Side-chain changes in a minibinder against a DUF6415 protein

The target is a DUF6415 family natural product biosynthesis protein from Streptomyces.

Target sequence: MAATRGDLDTVAELVKRALVPYNRKPDEVDIEVLVERLLDCGILLLTEVVDLDGAAAPLADWHELTSAGPGDGPLARWNYARGLARTLRRMLQLMPAAASR

Starting minibinder sequence: MTIEDLEQVIEILNLILKLLRMIEEVIEQIEELQEEGSAEAKELVKLKKVKVRVLKDQVGGLIEMLQSALAYIKERDAAEAKNNN

Predicted complex (target, then binder):
């Protein structure tokens, strides 16, 4: 088992941070840190979900999103972080531990 | 930027999202017609389908973000109007 319950709780917390309303948007430095942490979450979750039913779509979307990368500017970077978070949320929803709790 | 300006931007983004949905439908129709196509053609169609889906998500996400900004501004302005009256 590569991912622990604590790891999944951390992913869920970072997803929550990325998806806050616009008036709670972090500053640019915090967005950059958040993007890097969300990308690390992706590395962790990809191996956990690859064989689960329904994983093909979020895995393909993750690859496409990360290959394209963020656009220019702080709004585009914030939107990118939120896109990463939504895709990770889809992966979490496939996992038995996250779905039951 | 005024509330009206923000509403206009959101309206434009919703039009873009509608166009992306139409493109997605076209891609799905092409995918169905390409059942006997080459492996390369099938792979290209699948890649375009993923690209459009990710674009839809990004535009939808931007709409949601701007809608939350709009809601906040309206709530703030309503509170200020009560305070001044």
């Amino acid at each position: 088992m590569a991912a622990t319950r604590g790891d999944l709780d951390t992913v869920a917390e970072l997803v929550k941070r990325a998806l806050v309303p616009y008036n709670r948007k972090p500053d640019e430095v915090d967005i950059e840190v958040l993007v890097e942490r969300l990308l690390d979450c992706g590395i962790l979750l990809l191996t956990e979900v690859v064989d689960l039913d329904g994983a093909a779509a979020p895995l393909a979307d993750w690859h496409e999103l990360t290959s394209a990368g963020p656009g220019d500017g702080p709004l585009a970077r914030w939107n990118y972080a939120r896109g990463l978070a939504r895709t990770l949320r889809r992966m979490l929803q496939l996992m038995p531990a996250a779905a039951s709790r | 930027m005024t509330i009206e300006d923000l509403e206009q931007v959101i309206e434009i983004l919703n039009l873009i999202l509608k166009l992306l949905r139409m493109i997605e439908e076209v891609i799905e129709q092409i995918e169905e017609l390409q059942e006997e196509g080459s492996a390369e053609a099938k792979e290209l169609v699948k890649l375009k389908k993923v690209k459009v889906r990710v674009l839809k998500d990004q535009v939808g996400g931007l709409i949601e973000m701007l809608q939350s900004a709009l809601a906040y501004i309206k709530e703030r302005d309503a509170a200020e109007a009560k305070n001044n009256n």

The effects that follow are what a structure prediction model expects, so both structures and outcomes are computed and may differ from real binding.

Round 1 makes two changes in the binder's second helix, p.Gln58Phe and p.Leu62Tyr. Gln58 rests against target Leu65, and both old residues make backbone hydrogen bonds with target Asn79. Predicted affinity falls sharply, and the starting design remains the incumbent, the best design so far. No reliable bound arrangement emerges. The aromatic rings may crowd the surface around Asn79, but their effects cannot be separated.

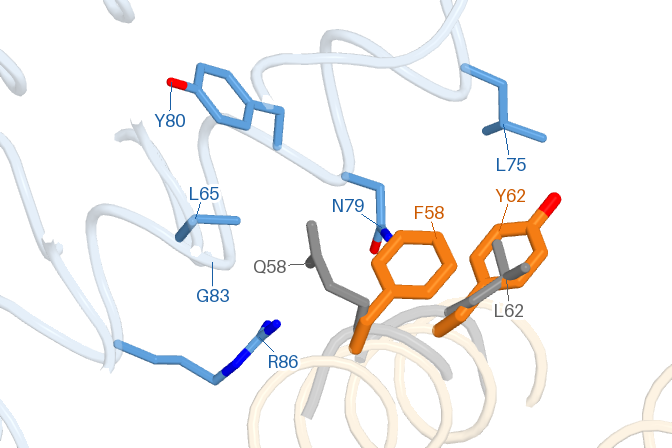
The changes p.Gln58Phe and p.Leu62Tyr are overlaid on the incumbent's pose, with old side chains gray, new ones orange, and target residues including Leu65 and Asn79 blue. The close-ups each come from a single predicted structure, whose polar contacts are dashed; the text goes by what most predictions agree on, which may be fewer bonds.

Round 2 tries p.Tyr72Arg farther along that helix, where the tyrosine lies against target Asn23. Predicted binding is much weaker, and the binder cannot be placed with confidence. A flexible, charged arginine may be a poor substitute for a flat ring against this target loop.

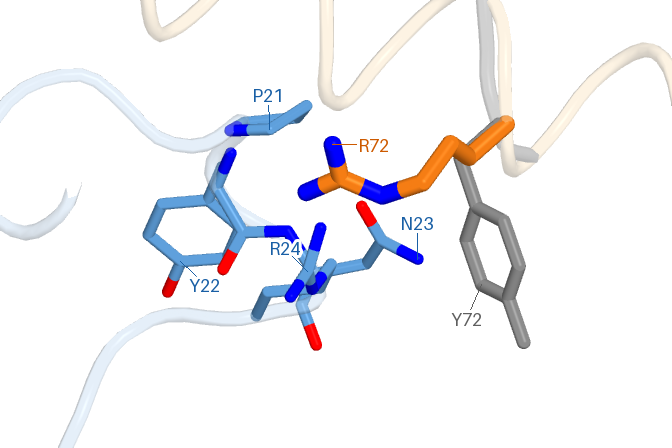
An overlay shows p.Tyr72Arg beside target Tyr22, Asn23 and Arg24.

Round 3 introduces p.Arg53Tyr. Binder Arg53 touches target Asp61 and forms a salt bridge with it, while also sitting near the like charge of target Arg90. The change is expected to reduce affinity greatly. The new contacts are uncertain, but losing the salt bridge probably costs more than relieving the repulsion returns.

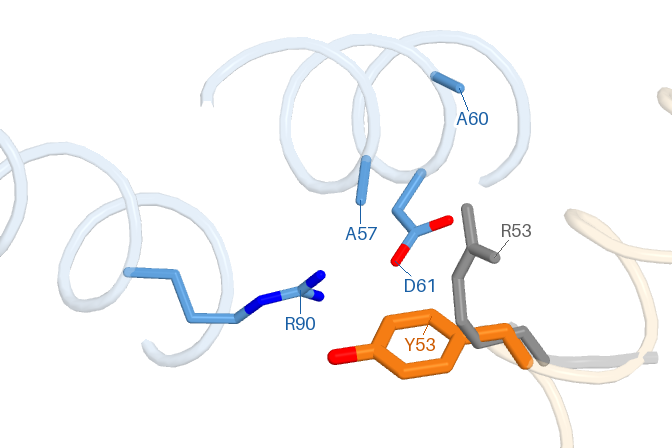
The change p.Arg53Tyr is superimposed near target Asp61 and Arg90.

In round 4, p.Asp57Gln replaces a binder residue that has a salt bridge and a backbone hydrogen bond with target Arg86. Predicted affinity is far lower, with no dependable model of the complex. Glutamine can still form hydrogen bonds but is neutral, which suggests that the negative charge matters.

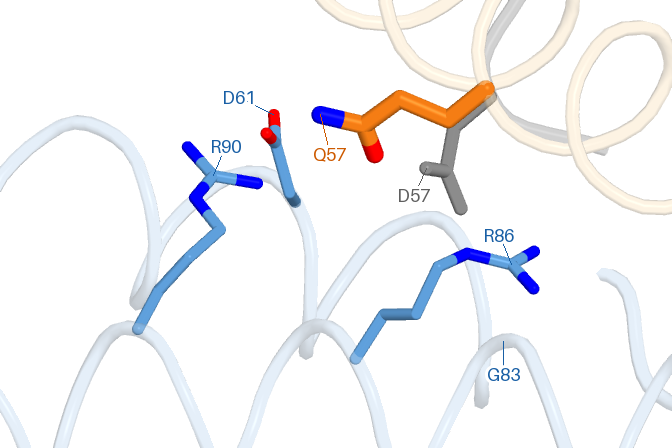
An overlay places p.Asp57Gln beside target Arg86 and Arg90.

Round 5 tests p.Gln58His alone, at the binder position that meets target Leu65 and Asn79. Predicted affinity falls steeply, and the binder's placement is unresolved. Histidine is also polar, so its rigid ring may simply fit less well than the flexible glutamine.

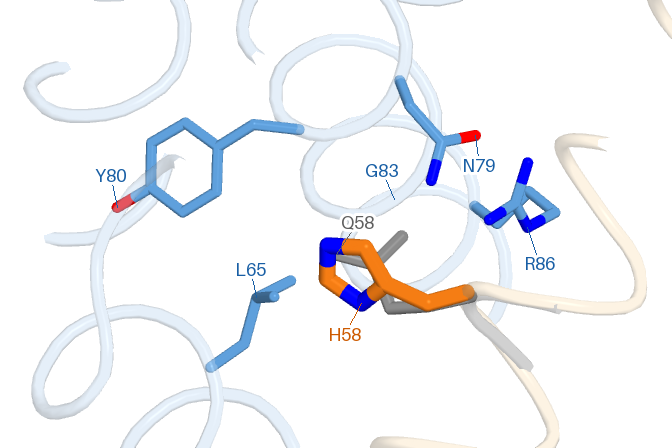
The change p.Gln58His is overlaid near target Leu65 and Asn79.

Round 6 combines p.Gln58His with p.Ser68Leu. Binder Gln58 meets target Leu65 and Asn79, while Ser68 sits against target Pro21 and hydrogen bonds to the backbone of target Tyr22. Predicted binding is far weaker than the incumbent's, and no trustworthy contacts emerge. Leucine lacks serine's hydroxyl, but the histidine alone already causes a large drop, so leucine's share is unknown.

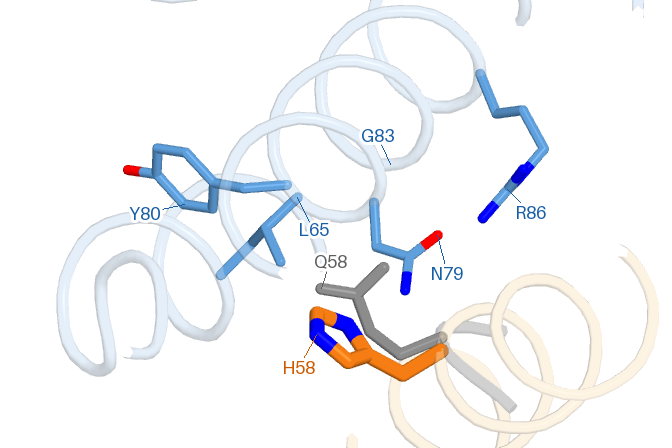
A close-up shows p.Gln58His with target Leu65, Asn79 and Tyr80.

Round 7 pairs p.Leu62His with p.Met65Ser. Binder Leu62 has its backbone hydrogen bond with target Asn79, and Met65 leans on target Leu75 and Trp78. Together the changes are expected to reduce affinity severely. The model finds no convincing way to dock this variant. Removing nonpolar surface is a plausible cause, though either change could be responsible.

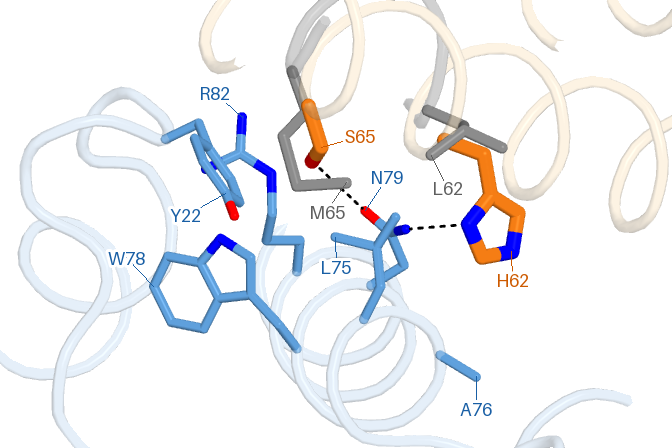
The changes p.Leu62His and p.Met65Ser appear with target Leu75, Trp78 and Asn79.

Round 8 applies p.Arg53Tyr and p.Gln58Ser, replacing the binder's salt bridge partner for target Asp61 and its neighbor to target Leu65 and Asn79. Predicted affinity is much lower, and the bound geometry is uncertain. As round 3 shows, the tyrosine could account for this by itself, so little is learned about serine.

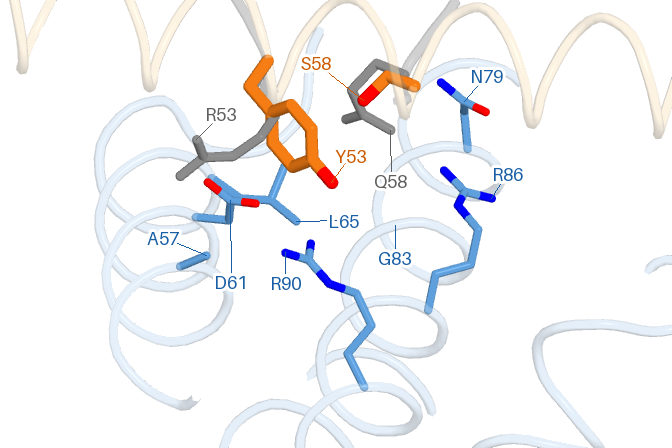
An overlay shows p.Arg53Tyr and p.Gln58Ser near target Asp61, Leu65 and Asn79.

Round 9 makes the single change p.Met65Gln, where methionine contacts target Leu75 and Trp78. Predicted affinity rises, and this variant becomes the incumbent. Gln65 hydrogen bonds to target Trp78 and the backbone of target Val20, and lies against target Tyr22 and Arg82. Binder Glu64 also gains a salt bridge with Arg82. Glutamine probably helps by keeping a similar reach while adding an amide that links the target's loop and helix.

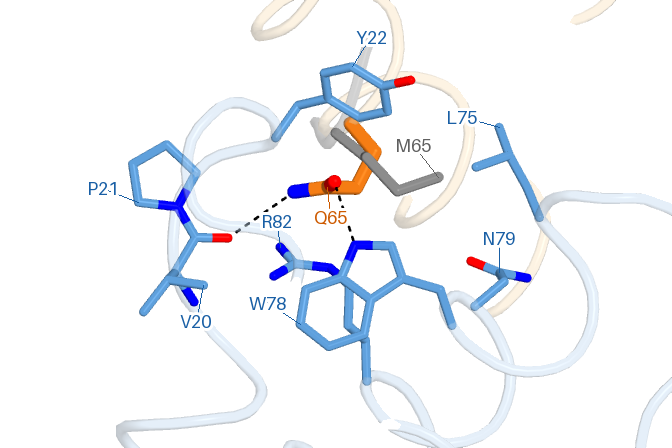
The change p.Met65Gln is shown among target Val20, Tyr22, Trp78 and Arg82.

Round 10 brings p.Lys51Arg and p.Gln65Ile. Binder Lys51 touches target Glu64 and forms a salt bridge with it, and Gln65 bonds to target Val20 and Trp78. Predicted binding is stronger, so both changes carry forward. Arg51 keeps the lysine's contacts. Ile65 gives up the hydrogen bonds and nestles against target Leu75, Trp78, Asn79 and Arg82, while binder Leu62 gains contact with Leu75. Nonpolar packing may repay the lost bonds, although this round alone cannot assign the credit.

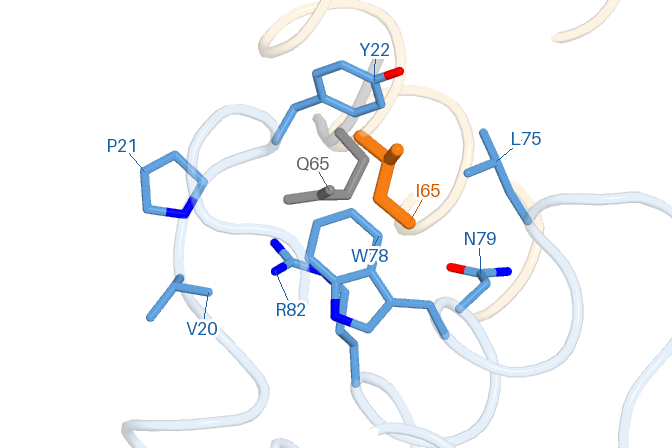
A close-up shows p.Gln65Ile with target Leu75, Trp78, Asn79 and Arg82.

Round 11 tries p.Leu62Phe with p.Ala69Lys. Binder Leu62 now meets target Leu75 and Asn79, and Ala69 touches target Tyr22. Predicted affinity is essentially unchanged, and the incumbent stays. Phe62 spreads across target Leu75, Ala76 and Asn79 and retains the backbone hydrogen bond, while Lys69 still touches Tyr22. Both sites seem to have room for larger side chains, unless opposing effects cancel.

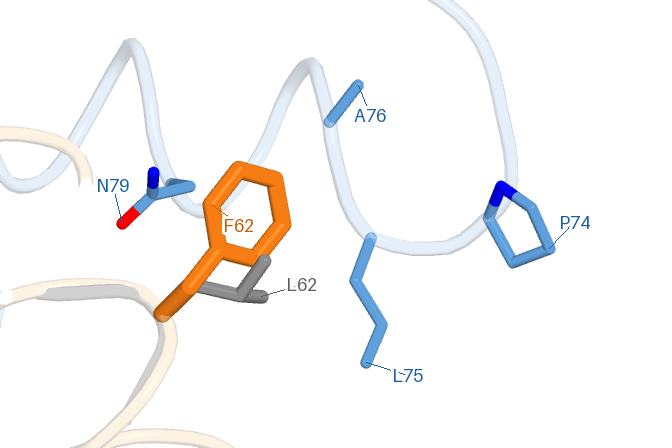
The change p.Leu62Phe appears beside target Leu75, Ala76 and Asn79.

Round 12 makes p.Ile65Gln, replacing the isoleucine that sits against target Leu75, Trp78, Asn79 and Arg82. Predicted affinity falls a long way, and the isoleucine is kept. Gln65 recovers its round 9 contacts, including the hydrogen bonds to target Val20 and Trp78. In this background, nonpolar packing appears to be worth more than those bonds, which points to Ile65 as the likely source of the gain in round 10.

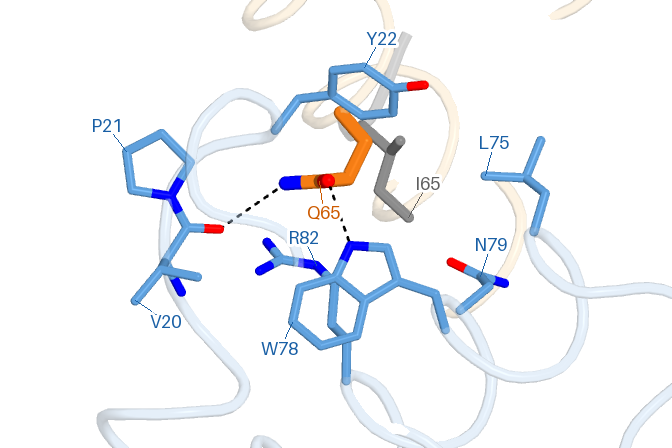
A close-up shows p.Ile65Gln among target Val20, Tyr22, Leu75 and Trp78.

Round 13 combines p.Val50Lys and p.Arg51Leu. Binder Val50 rests on target Ala60 and Glu64, and Arg51 pairs with the charge of that glutamate. Predicted binding is much weaker, with no reliable placement of the binder. Leucine cannot form the salt bridge, and lysine may suit valine's small contact patch poorly, but neither change is tested alone.

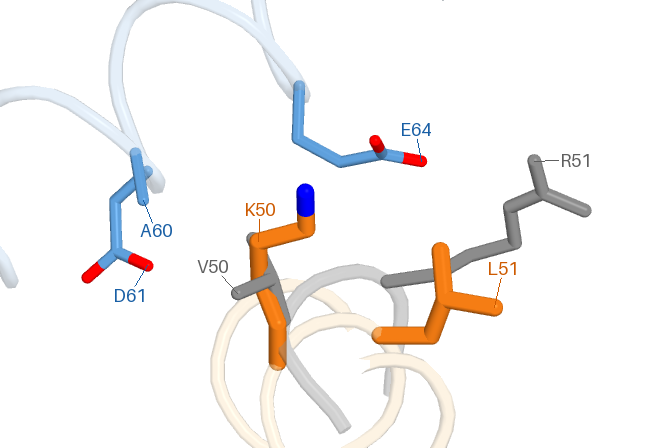
The changes p.Val50Lys and p.Arg51Leu are drawn with target Ala60, Asp61 and Glu64.

Round 14 introduces p.Arg53Ala and p.Asp57Leu, at the binder's salt bridges to target Asp61 and Arg86 respectively. The pair is expected to reduce affinity greatly. The contacts cannot be read with confidence, but neither new side chain is charged. Together with rounds 3 and 4, this suggests that complementary charges help hold the helix in position.

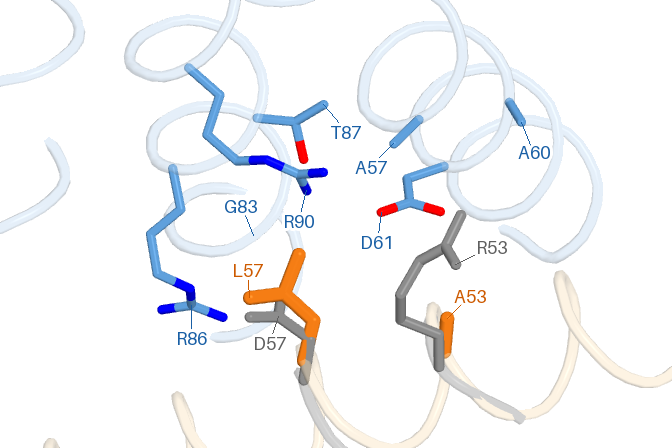
An overlay shows p.Arg53Ala and p.Asp57Leu near target Asp61, Arg86 and Arg90.

Round 15 pairs p.Ile27Lys with p.Ile65Gln. Ile27, in the binder's first helix, has no lasting contact with the target, while Ile65 meets target Leu75, Trp78, Asn79 and Arg82. Predicted affinity is higher, and both changes enter the new incumbent. Gln65 again bonds to target Val20 and Trp78, and Lys27 makes no consistent target contact. Elsewhere in the first helix, Gln8 and Ile12 now reach target Tyr22, and Glu11 reaches target Leu75. Binder Gln58 loses its contacts with target Leu65 and Asn79, and binder Leu62 no longer touches Leu75.

This variant differs from that of round 12 only by Lys27, so the lysine accounts for the gap between them. Direct contacts do not explain its effect. It may shift how the binder's helices sit together, bringing the first toward the target.

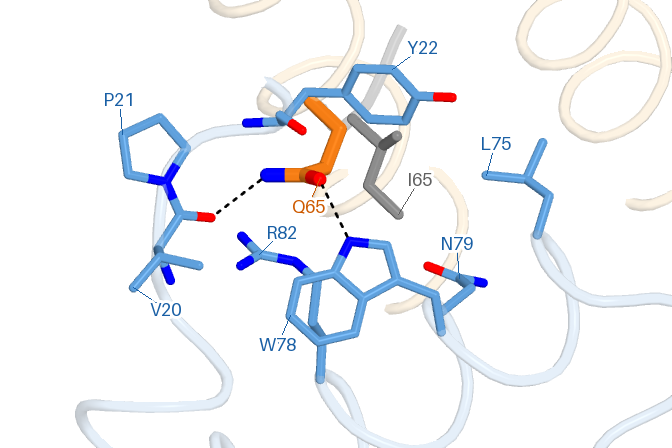
The change p.Ile65Gln is drawn with target Val20, Tyr22, Trp78 and Arg82.

Round 16 tests p.Gln8Lys in the first helix, where glutamine lies against target Tyr22 and hydrogen bonds to it. Predicted affinity holds about level, and the incumbent is retained. Lys8 only grazes Tyr22, and binder Arg53 loses its packing against target Asp61, though not the salt bridge. The hydrogen bond from Gln8 therefore seems to contribute little.

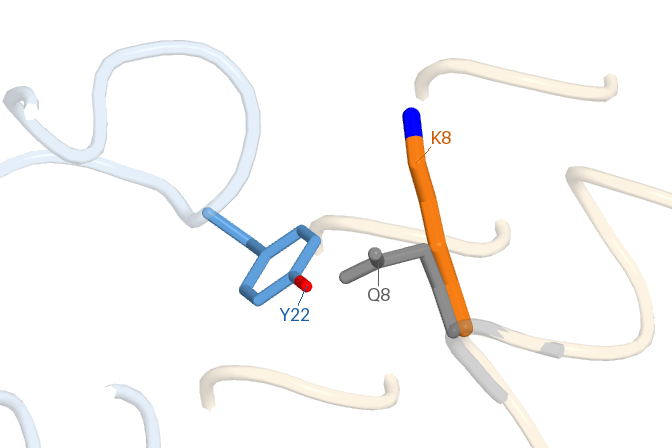
A close-up shows p.Gln8Lys beside target Tyr22.

The best design overall comes from round 15. It carries p.Ile27Lys, p.Lys51Arg and p.Met65Gln relative to the start, and its predicted binding is far stronger.

Final sequence: MTIEDLEQVIEILNLILKLLRMIEEVKEQIEELQEEGSAEAKELVKLKKVRVRVLKDQVGGLIEQLQSALAYIKERDAAEAKNNN

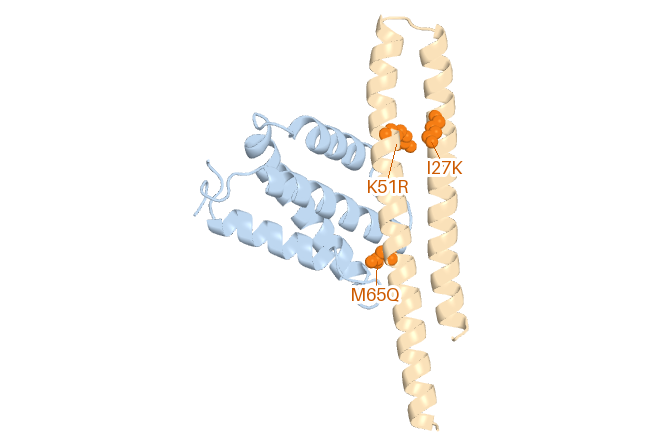
The whole final complex is shown with the target pale blue, the binder pale orange, and side chains that differ from the start as orange spheres.

The predictions favor a binder whose second helix matches the target's charges: Arg53 facing target Asp61, Asp57 facing target Arg86, and arginine or lysine at position 51 facing target Glu64. Binder Val50 and Val54 supply compact nonpolar packing alongside them. At the target loop from Pro21 to Asn23, the favored designs keep the hydroxyl of binder Ser68 and the ring of Tyr72, while first-helix residues Gln8, Glu11, Ile12 and Leu15 together cover target Tyr22, Leu75 and Ala76.

The preference at binder position 65 depends on context. Isoleucine is favored over glutamine when position 27 is isoleucine, but glutamine together with Lys27 gives the highest predicted affinity. Phe62 with Lys69, or lysine at position 8, is tolerated without gain. The predictions argue against removing the charge at binder position 53 or 57, putting arginine at 72, or putting histidine at 58 while that position contacts the target. They also disfavor the paired changes to Lys50 and Leu51, to Phe58 and Tyr62, and to His62 and Ser65.